The target is Cytoplasmic protein-related, possibly a single domain of it.

Target sequence: MSDLISSFLNKKNLIAIIGASNNQSKYGYIVLKDLITAGFENLIPINLNEKEILGKKAYQSLRNFHETEKKDIDVVITIVPPKITEKVVKECHEMNVKKIWMQPGSENQTAIDFCKENGIDCIHDLCIMIKRKDFEPNSKKEKEN

Starting binder: NEEIKKILQEILDKLSDAYITLEILQSEDMLKEMLGKEEYEKIAKDLKENAPIMKETKERIKKRMDILKELIAQ

Co-folded model of the target and the binder:
């Protein structure tokens, strides 16, 4: 598990955030801002209606990003209702995305099972903002290894 | 029932927000980063005194979220 989580948190990953938001009270904004502040530079906000979020160009979908930028996405974070996450995992499979982080409340068993059946590593029930603190250079847990 | 599922989804959304907020409130490192050390120290005593209730509340919310996810999936 620890090696799996650290592979998601590699700062060289191109990380799409589905459900990113300009609304400062929503976790789609808070998570994106948290990762920017933590030094993640390759973040791609995905939102149907926004062209820019926290100074970053936003895209309408994973496919829209891929077709526009001609780059493969390494990790997808979902901050959307579980029924939308069900659609997202199917799109990830089609696009050969192998790592999906479902924020608490964004997952359901259908989406989790789909990932297992199709060789997609998924993390659920864990908040990325909290878990990334465990993997920072000054973490007591990291120093004990 | 489609109408009931929409109501359950709205409740699930609100509980999810509360769950994540409670997780943040229980993370000293996250709060210090979000607020700054000075502002964190102003509320640290209250957070410590309320930690058991916040943990219990988070666990109860998680159980309700799990139930709602199952009901919506049917």
């Amino acid at each position: 598990m620890s090696d799996l989580i650290s592979s998601f948190l590699n700062k060289k990953n191109l990380i799409a955030i589905i459900g990113a938001s300009n609304n400062q009270s929503k976790y789609g904004y808070i998570v994106l801002k948290d990762l920017i502040t933590a030094g993640f530079e390759n973040l791609i906000p995905i939102n149907l209606n926004e062209k820019e979020i926290l100074g970053k160009k936003a895209y309408q979908s994973l496919r829209n990003f891929h077709e526009t930028e001609k780059k493969d996405i390494d990790v997808v974070i979902t901050i959307v209702p579980p029924k939308i996450t069900e659609k997202v995992v199917k799109e990830c499979h089609e696009m050969n995305v192998k790592k999906i982080w479902m924020q608490p409340g964004s997952e359901n068993q259908t989406a989790i099972d789909f990932c297992k059946e199709n060789g997609i590593d998924c993390i659920h029930d864990l908040c990325i903002m909290i878990k990334r603190k465990d993997f920072e250079p000054n973490s007591k847990k990291e120093k004990e290894n | 029932n489609e109408e009931i599922k929409k109501i359950l989804q709205e409740i699930l959304d609100k509980l999810s927000d509360a769950y994540i907020t409670l997780e943040i409130l229980q993370s000293e490192d996250m709060l210090k980063e979000m607020l700054g050390k000075e502002e964190y120290e102003k509320i640290a005593k209250d957070l410590k005194e309320n930690a058991p209730i916040m943990k219990e509340t988070k666990e109860r919310i998680k159980k309700r979220m799990d139930i709602l996810k199952e009901l919506i999936a049917q």

All structures and outcomes here are computed predictions, plausible but unverified by measurement.

## Candidate 1

The starting binder has no reliable pose, so its contacts are unknown. Are S16→T and T21→D in helix 1, together with S27→H in the following loop, a gain or a loss for predicted binding?

Seemingly a large gain, and this becomes the reference. T16 rests on target G105, and D21 hydrogen-bonds to target Y27. The binder's H27 lies against target I130, K133 and D134, hydrogen-bonding to the last. These contacts probably anchor the helix and loop, though no single substitution can take the credit.

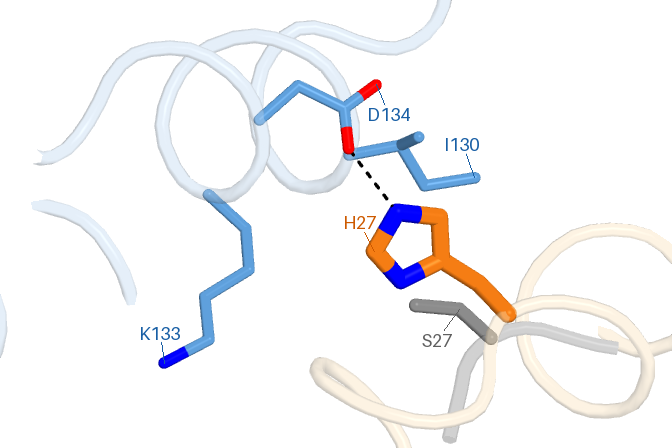
S27→H beside target I130, K133 and D134, with the old side chain gray, the new one orange and target residues blue. The close-ups each come from a single predicted structure, whose polar contacts are dashed; some don't hold up in repeat predictions, and the text doesn't count them.

## Candidate 2

Binder E23 touches target I130, I24 touches target Y27, and D29, in helix 2, sits against target K133 near the like-charged E142. With E23→D, I24→N and D29→N, is binding predicted to be tighter?

No, far weaker, with no dependable pose. A shorter reach at 23, lost hydrophobic contact at 24 or lost charge at 29 could each contribute.

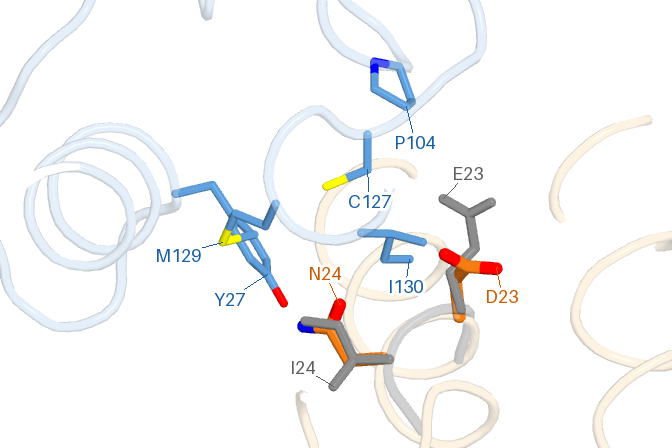
E23→D and I24→N overlaid on the reference pose, near target Y27, P104, C127, M129 and I130.

## Candidate 3

Binder D29 lies against target K133, close to E142. Is D29→Y alone predicted to strengthen or weaken binding?

To weaken it greatly, leaving the pose uncertain. Tyrosine removes any repulsion from E142, but a bulky, neutral ring probably suits the lysine less well than a small acid does.

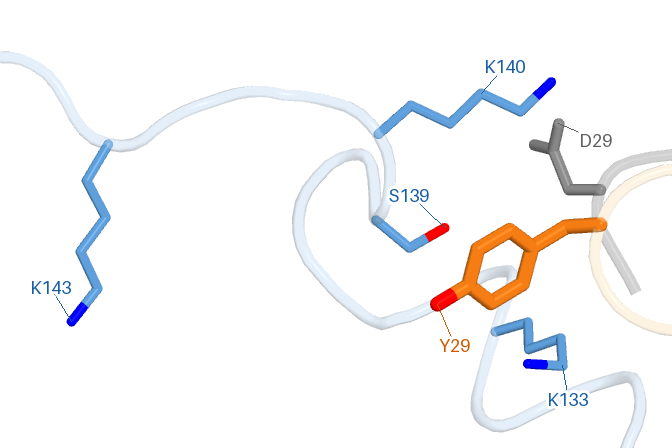
D29→Y with target K133, S139, K140 and K143.

## Candidate 4

Binder D17 grazes target Y27, and D21 hydrogen-bonds to it. K69, in helix 3, touches target G105 and forms a salt bridge with E107. Would passing over D17→E, D21→N and K69→Q mean missing a better binder?

No, predicted binding falls sharply and no clear pose emerges. Glutamine cannot form the salt bridge, a plausible cause, but the other substitutions may share the blame.

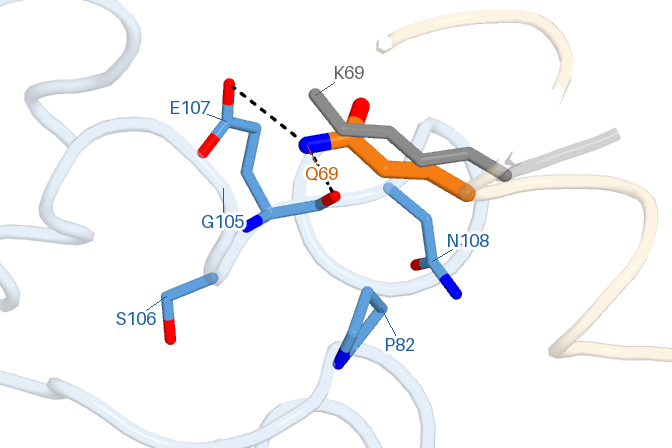
K69→Q with target P82, G105, S106, E107 and N108.

## Candidate 5

Binder I20, in helix 1, nestles against target Y27 and P104. Should we expect I20→F to boost binding?

No, expect a steep decline and an unsettled pose. Phenylalanine is still hydrophobic, so its large, rigid ring is the likely misfit.

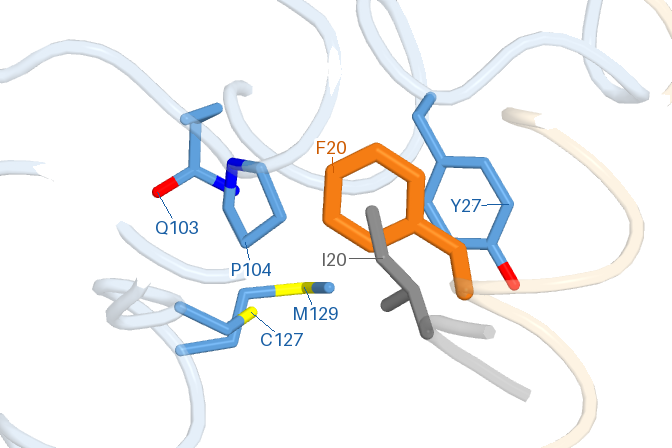
I20→F with target Y27, Q103, P104, C127 and M129.

## Candidate 6

D29→E keeps the binder's negative charge beside target K133 but lengthens the side chain. Is that a predicted gain or loss?

Seemingly a loss. E29 still touches K133, but binder I24 loses contact with target Y27. Like-charge pairings with target E142 and E136 also disappear, without a net benefit. The extra length may shift how the binder sits.

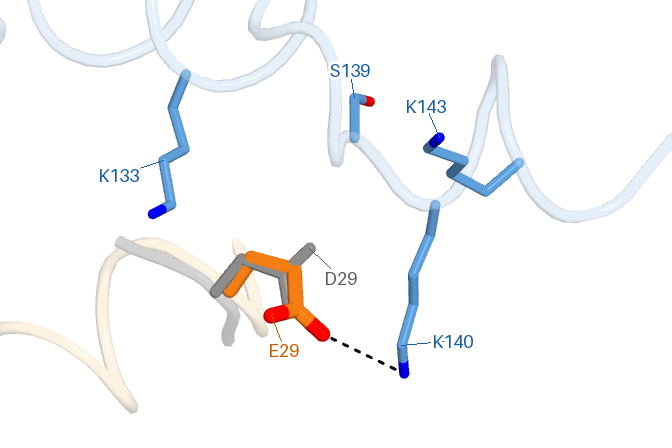
D29→E with target K133, S139, K140 and K143.

## Candidate 7

Binder M30, in helix 2, leans on target K133. Does M30→L give tighter predicted binding than the reference?

Yes, and it becomes the new reference. L30 keeps K133 and also reaches target M129 and I130. Its branched end probably fits this hydrophobic patch more snugly than the flexible methionine.

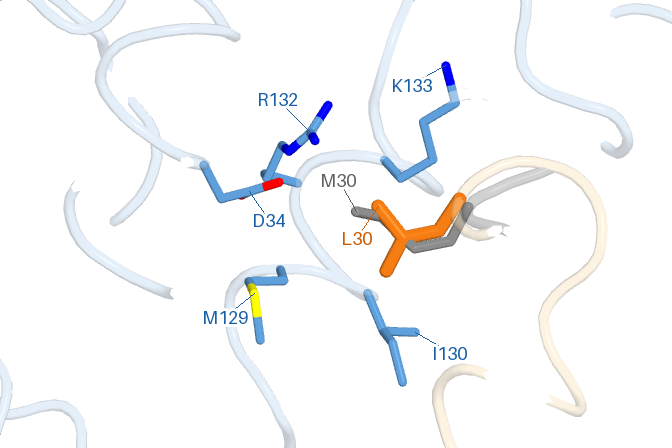
M30→L with target D34, M129, I130, R132 and K133.

## Candidate 8

Binder E33, in helix 2, forms salt bridges with target R132 and K133, while lying near the acidic D34 and E136. Is E33→R predicted to strengthen or weaken binding?

To weaken it severely, with no trustworthy pose. Reversing the charge turns both salt bridges into potential repulsion, which apparently outweighs any attraction to the nearby acids.

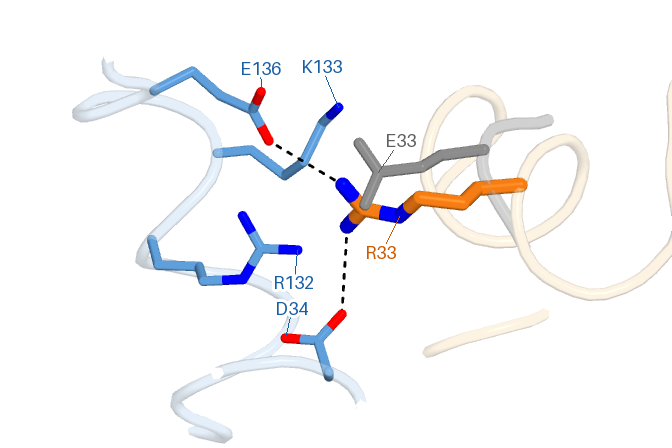
E33→R with target D34, R132, K133 and E136.

## Candidate 9

Binder D29, L30 and E33 all touch target K133; L30 also meets M129 and I130, and E33 pairs with R132. Would skipping D29→E, L30→M and E33→L forfeit an improvement?

No, predicted binding is much poorer and the pose is unresolved. E29 and M30 have each fared worse than the current residues, and leucine at 33 cannot form salt bridges, so all three may contribute.

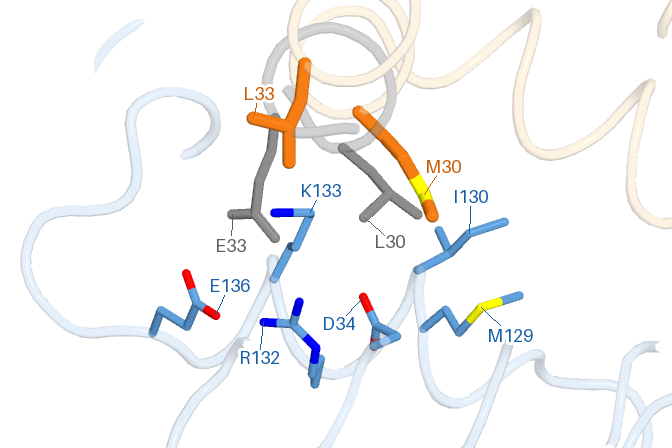
L30→M and E33→L with target D34, M129, I130, R132, K133 and E136.

## Candidate 10

Binder E28 has no consistent target contact, L30 covers target M129, I130 and K133, and M65, in helix 3, brushes target P104 and G105. Should E28→V, L30→M and M65→K improve binding?

No, expect a large drop and no reliable pose. Methionine at 30 undoes an earlier gain. Valine's poor helix propensity or a new charge at 65 might add to the cost, but neither is tested alone.

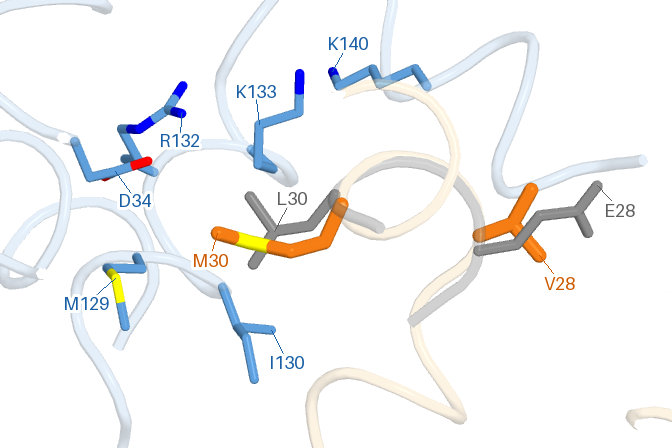
L30→M and E28→V with target D34, M129, I130, R132, K133 and K140.

## Candidate 11

D29→W puts a large aromatic group where the binder's aspartate meets target K133. Does predicted binding gain or lose?

It loses heavily, and the binder finds no convincing pose. Taken with tyrosine and glutamate, this suggests the position needs a short side chain, probably an acidic one.

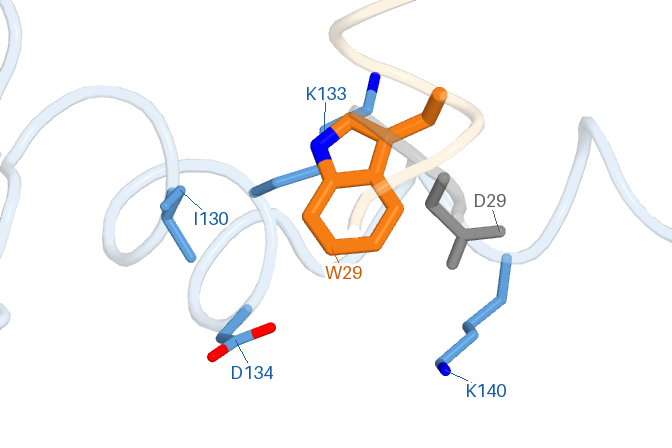
D29→W with target I130, K133, D134 and K140.

## Candidate 12

Binder K69 rests on target G105 and forms a salt bridge with E107. Is K69→R, which keeps the charge, predicted to bind more tightly?

No, much more weakly. R69 only skims G105 and E107, and the salt bridge is gone. Binder L12 also leaves target P82. D21 gains a backbone hydrogen bond to target Y27 and E33 moves away from target D34, but these do not compensate. Arginine's broader tip may not fit where lysine does.

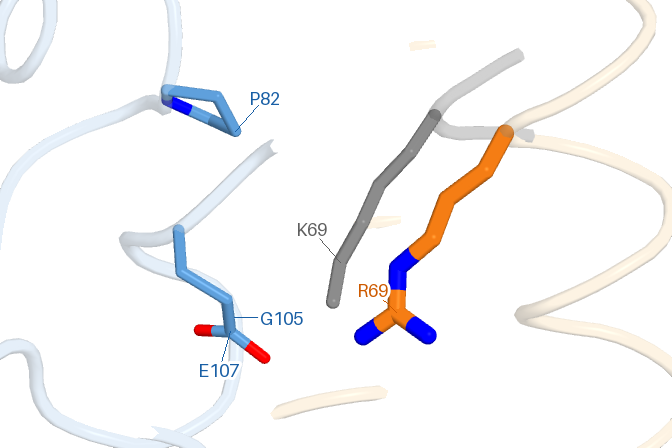
K69→R with target P82, G105 and E107.

## Candidate 13

Binder D21 hydrogen-bonds to target Y27. Is D21→T, a return to the starting residue, predicted to strengthen or weaken binding?

Neither; it stays about the same, and the reference keeps D21. T21 retains the hydrogen bond and adds one involving the backbone. Binder H27 gains packing against target D134, while E33 loses packing against K133. Charge seems unnecessary here, which hints that the first candidate's gain owes more to T16, H27 or both.

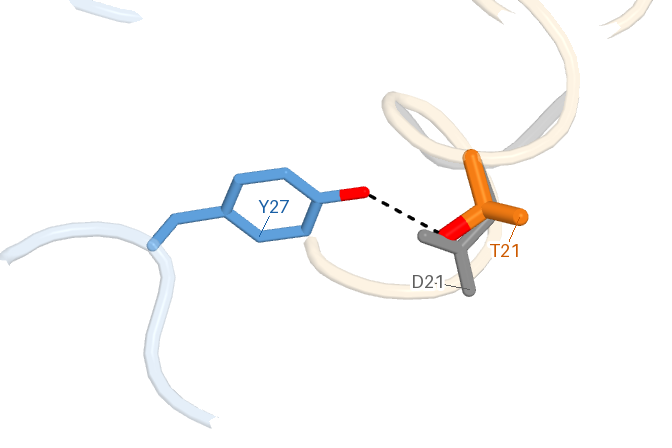
D21→T with target Y27.

## Candidate 14

Binder I20 contacts target Y27 and P104. Would leaving out I20→L mean missing a better binder?

Yes, it is predicted to bind better and becomes the reference. L20 keeps both partners and reaches target C127. Binder D21 adds a backbone hydrogen bond to target Y27, and binder M34 now meets target M129. Leucine branches farther from the backbone than isoleucine, probably extending its reach without phenylalanine's bulk.

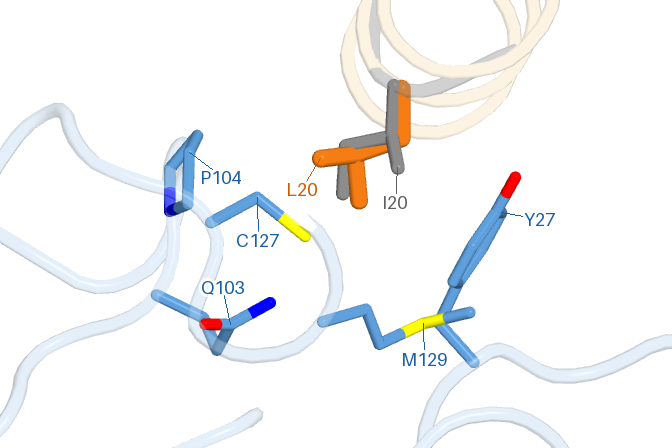
I20→L with target Y27, Q103, P104, C127 and M129.

## Candidate 15

Binder L30 sits against target M129, I130 and K133. Should we expect a boost from L30→V?

No, expect a decline. V30 touches the same residues, but binder H27 loses its contact with target K133 and its hydrogen bond to D134. The shorter valine may seat helix 2 differently and disturb the adjoining loop.

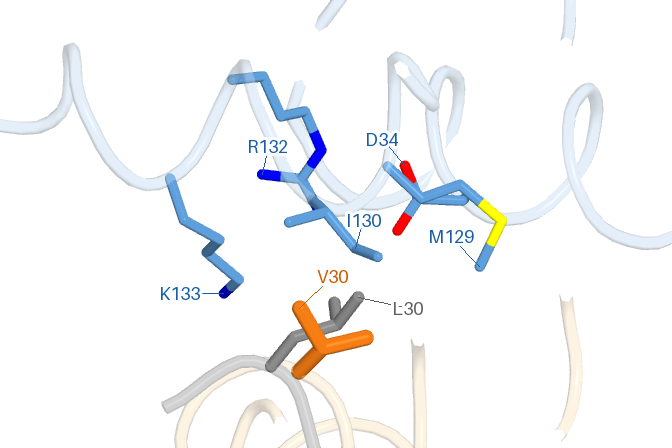
L30→V with target D34, M129, I130, R132 and K133.

## Candidate 16

Binder D13, in helix 1, makes no lasting contact with the target. Is D13→S a gain or a loss for predicted binding?

Seemingly neither, and D13 stays. Serine makes no lasting contact either, which probably explains the indifference.

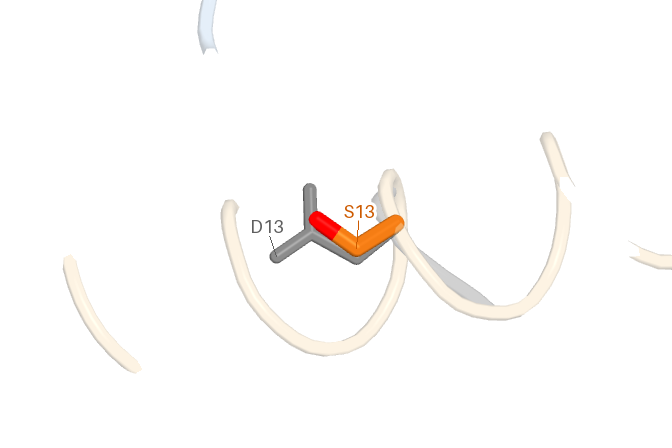
D13→S, with no target residue close enough to be drawn.

## What the target wants

The best design carries S16→T, I20→L, T21→D, S27→H and M30→L. It has a confidently modelled interface and is predicted to bind far better than the start.

Final binder: NEEIKKILQEILDKLTDAYLDLEILQHEDLLKEMLGKEEYEKIAKDLKENAPIMKETKERIKKRMDILKELIAQ

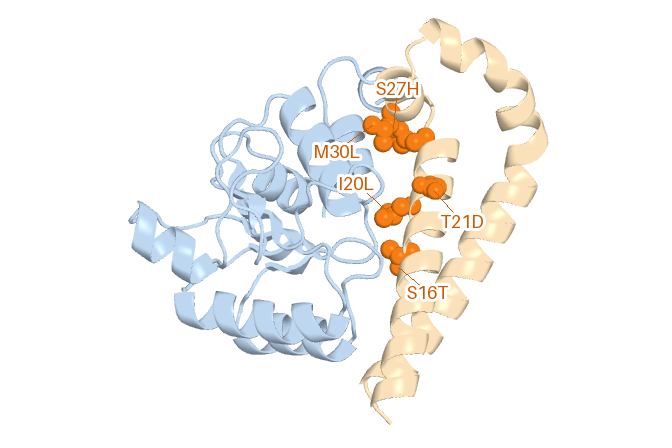
The final complex, with the target pale blue, the binder pale orange and side chains that differ from the start as orange spheres.

The predictions favor leucine at two binder positions: 20, against target Y27, P104 and C127, and 30, against target M129, I130 and K133. Shape appears to matter as much as hydrophobicity, since isoleucine and phenylalanine do worse at 20, and methionine and valine do worse at 30.

Around target K133, they favor a short acid at binder position 29 and glutamate at 33, which also pairs with target R132. The binder's H27 hydrogen-bonds to target D134, though its contribution is never isolated. In helix 3, lysine is preferred at 69 for target E107, while K62, never varied, pairs with target D125.

Binder Q9, L12, T16, Y19, E23, I24 and M34 supply further packing, but none is tested alone. Position 21 accepts aspartate or threonine as a hydrogen-bonding partner for target Y27, and position 13 tolerates serine. The substitutions the predictions most clearly disfavor are aromatic rings at 20 or 29 and arginine at 33 or 69.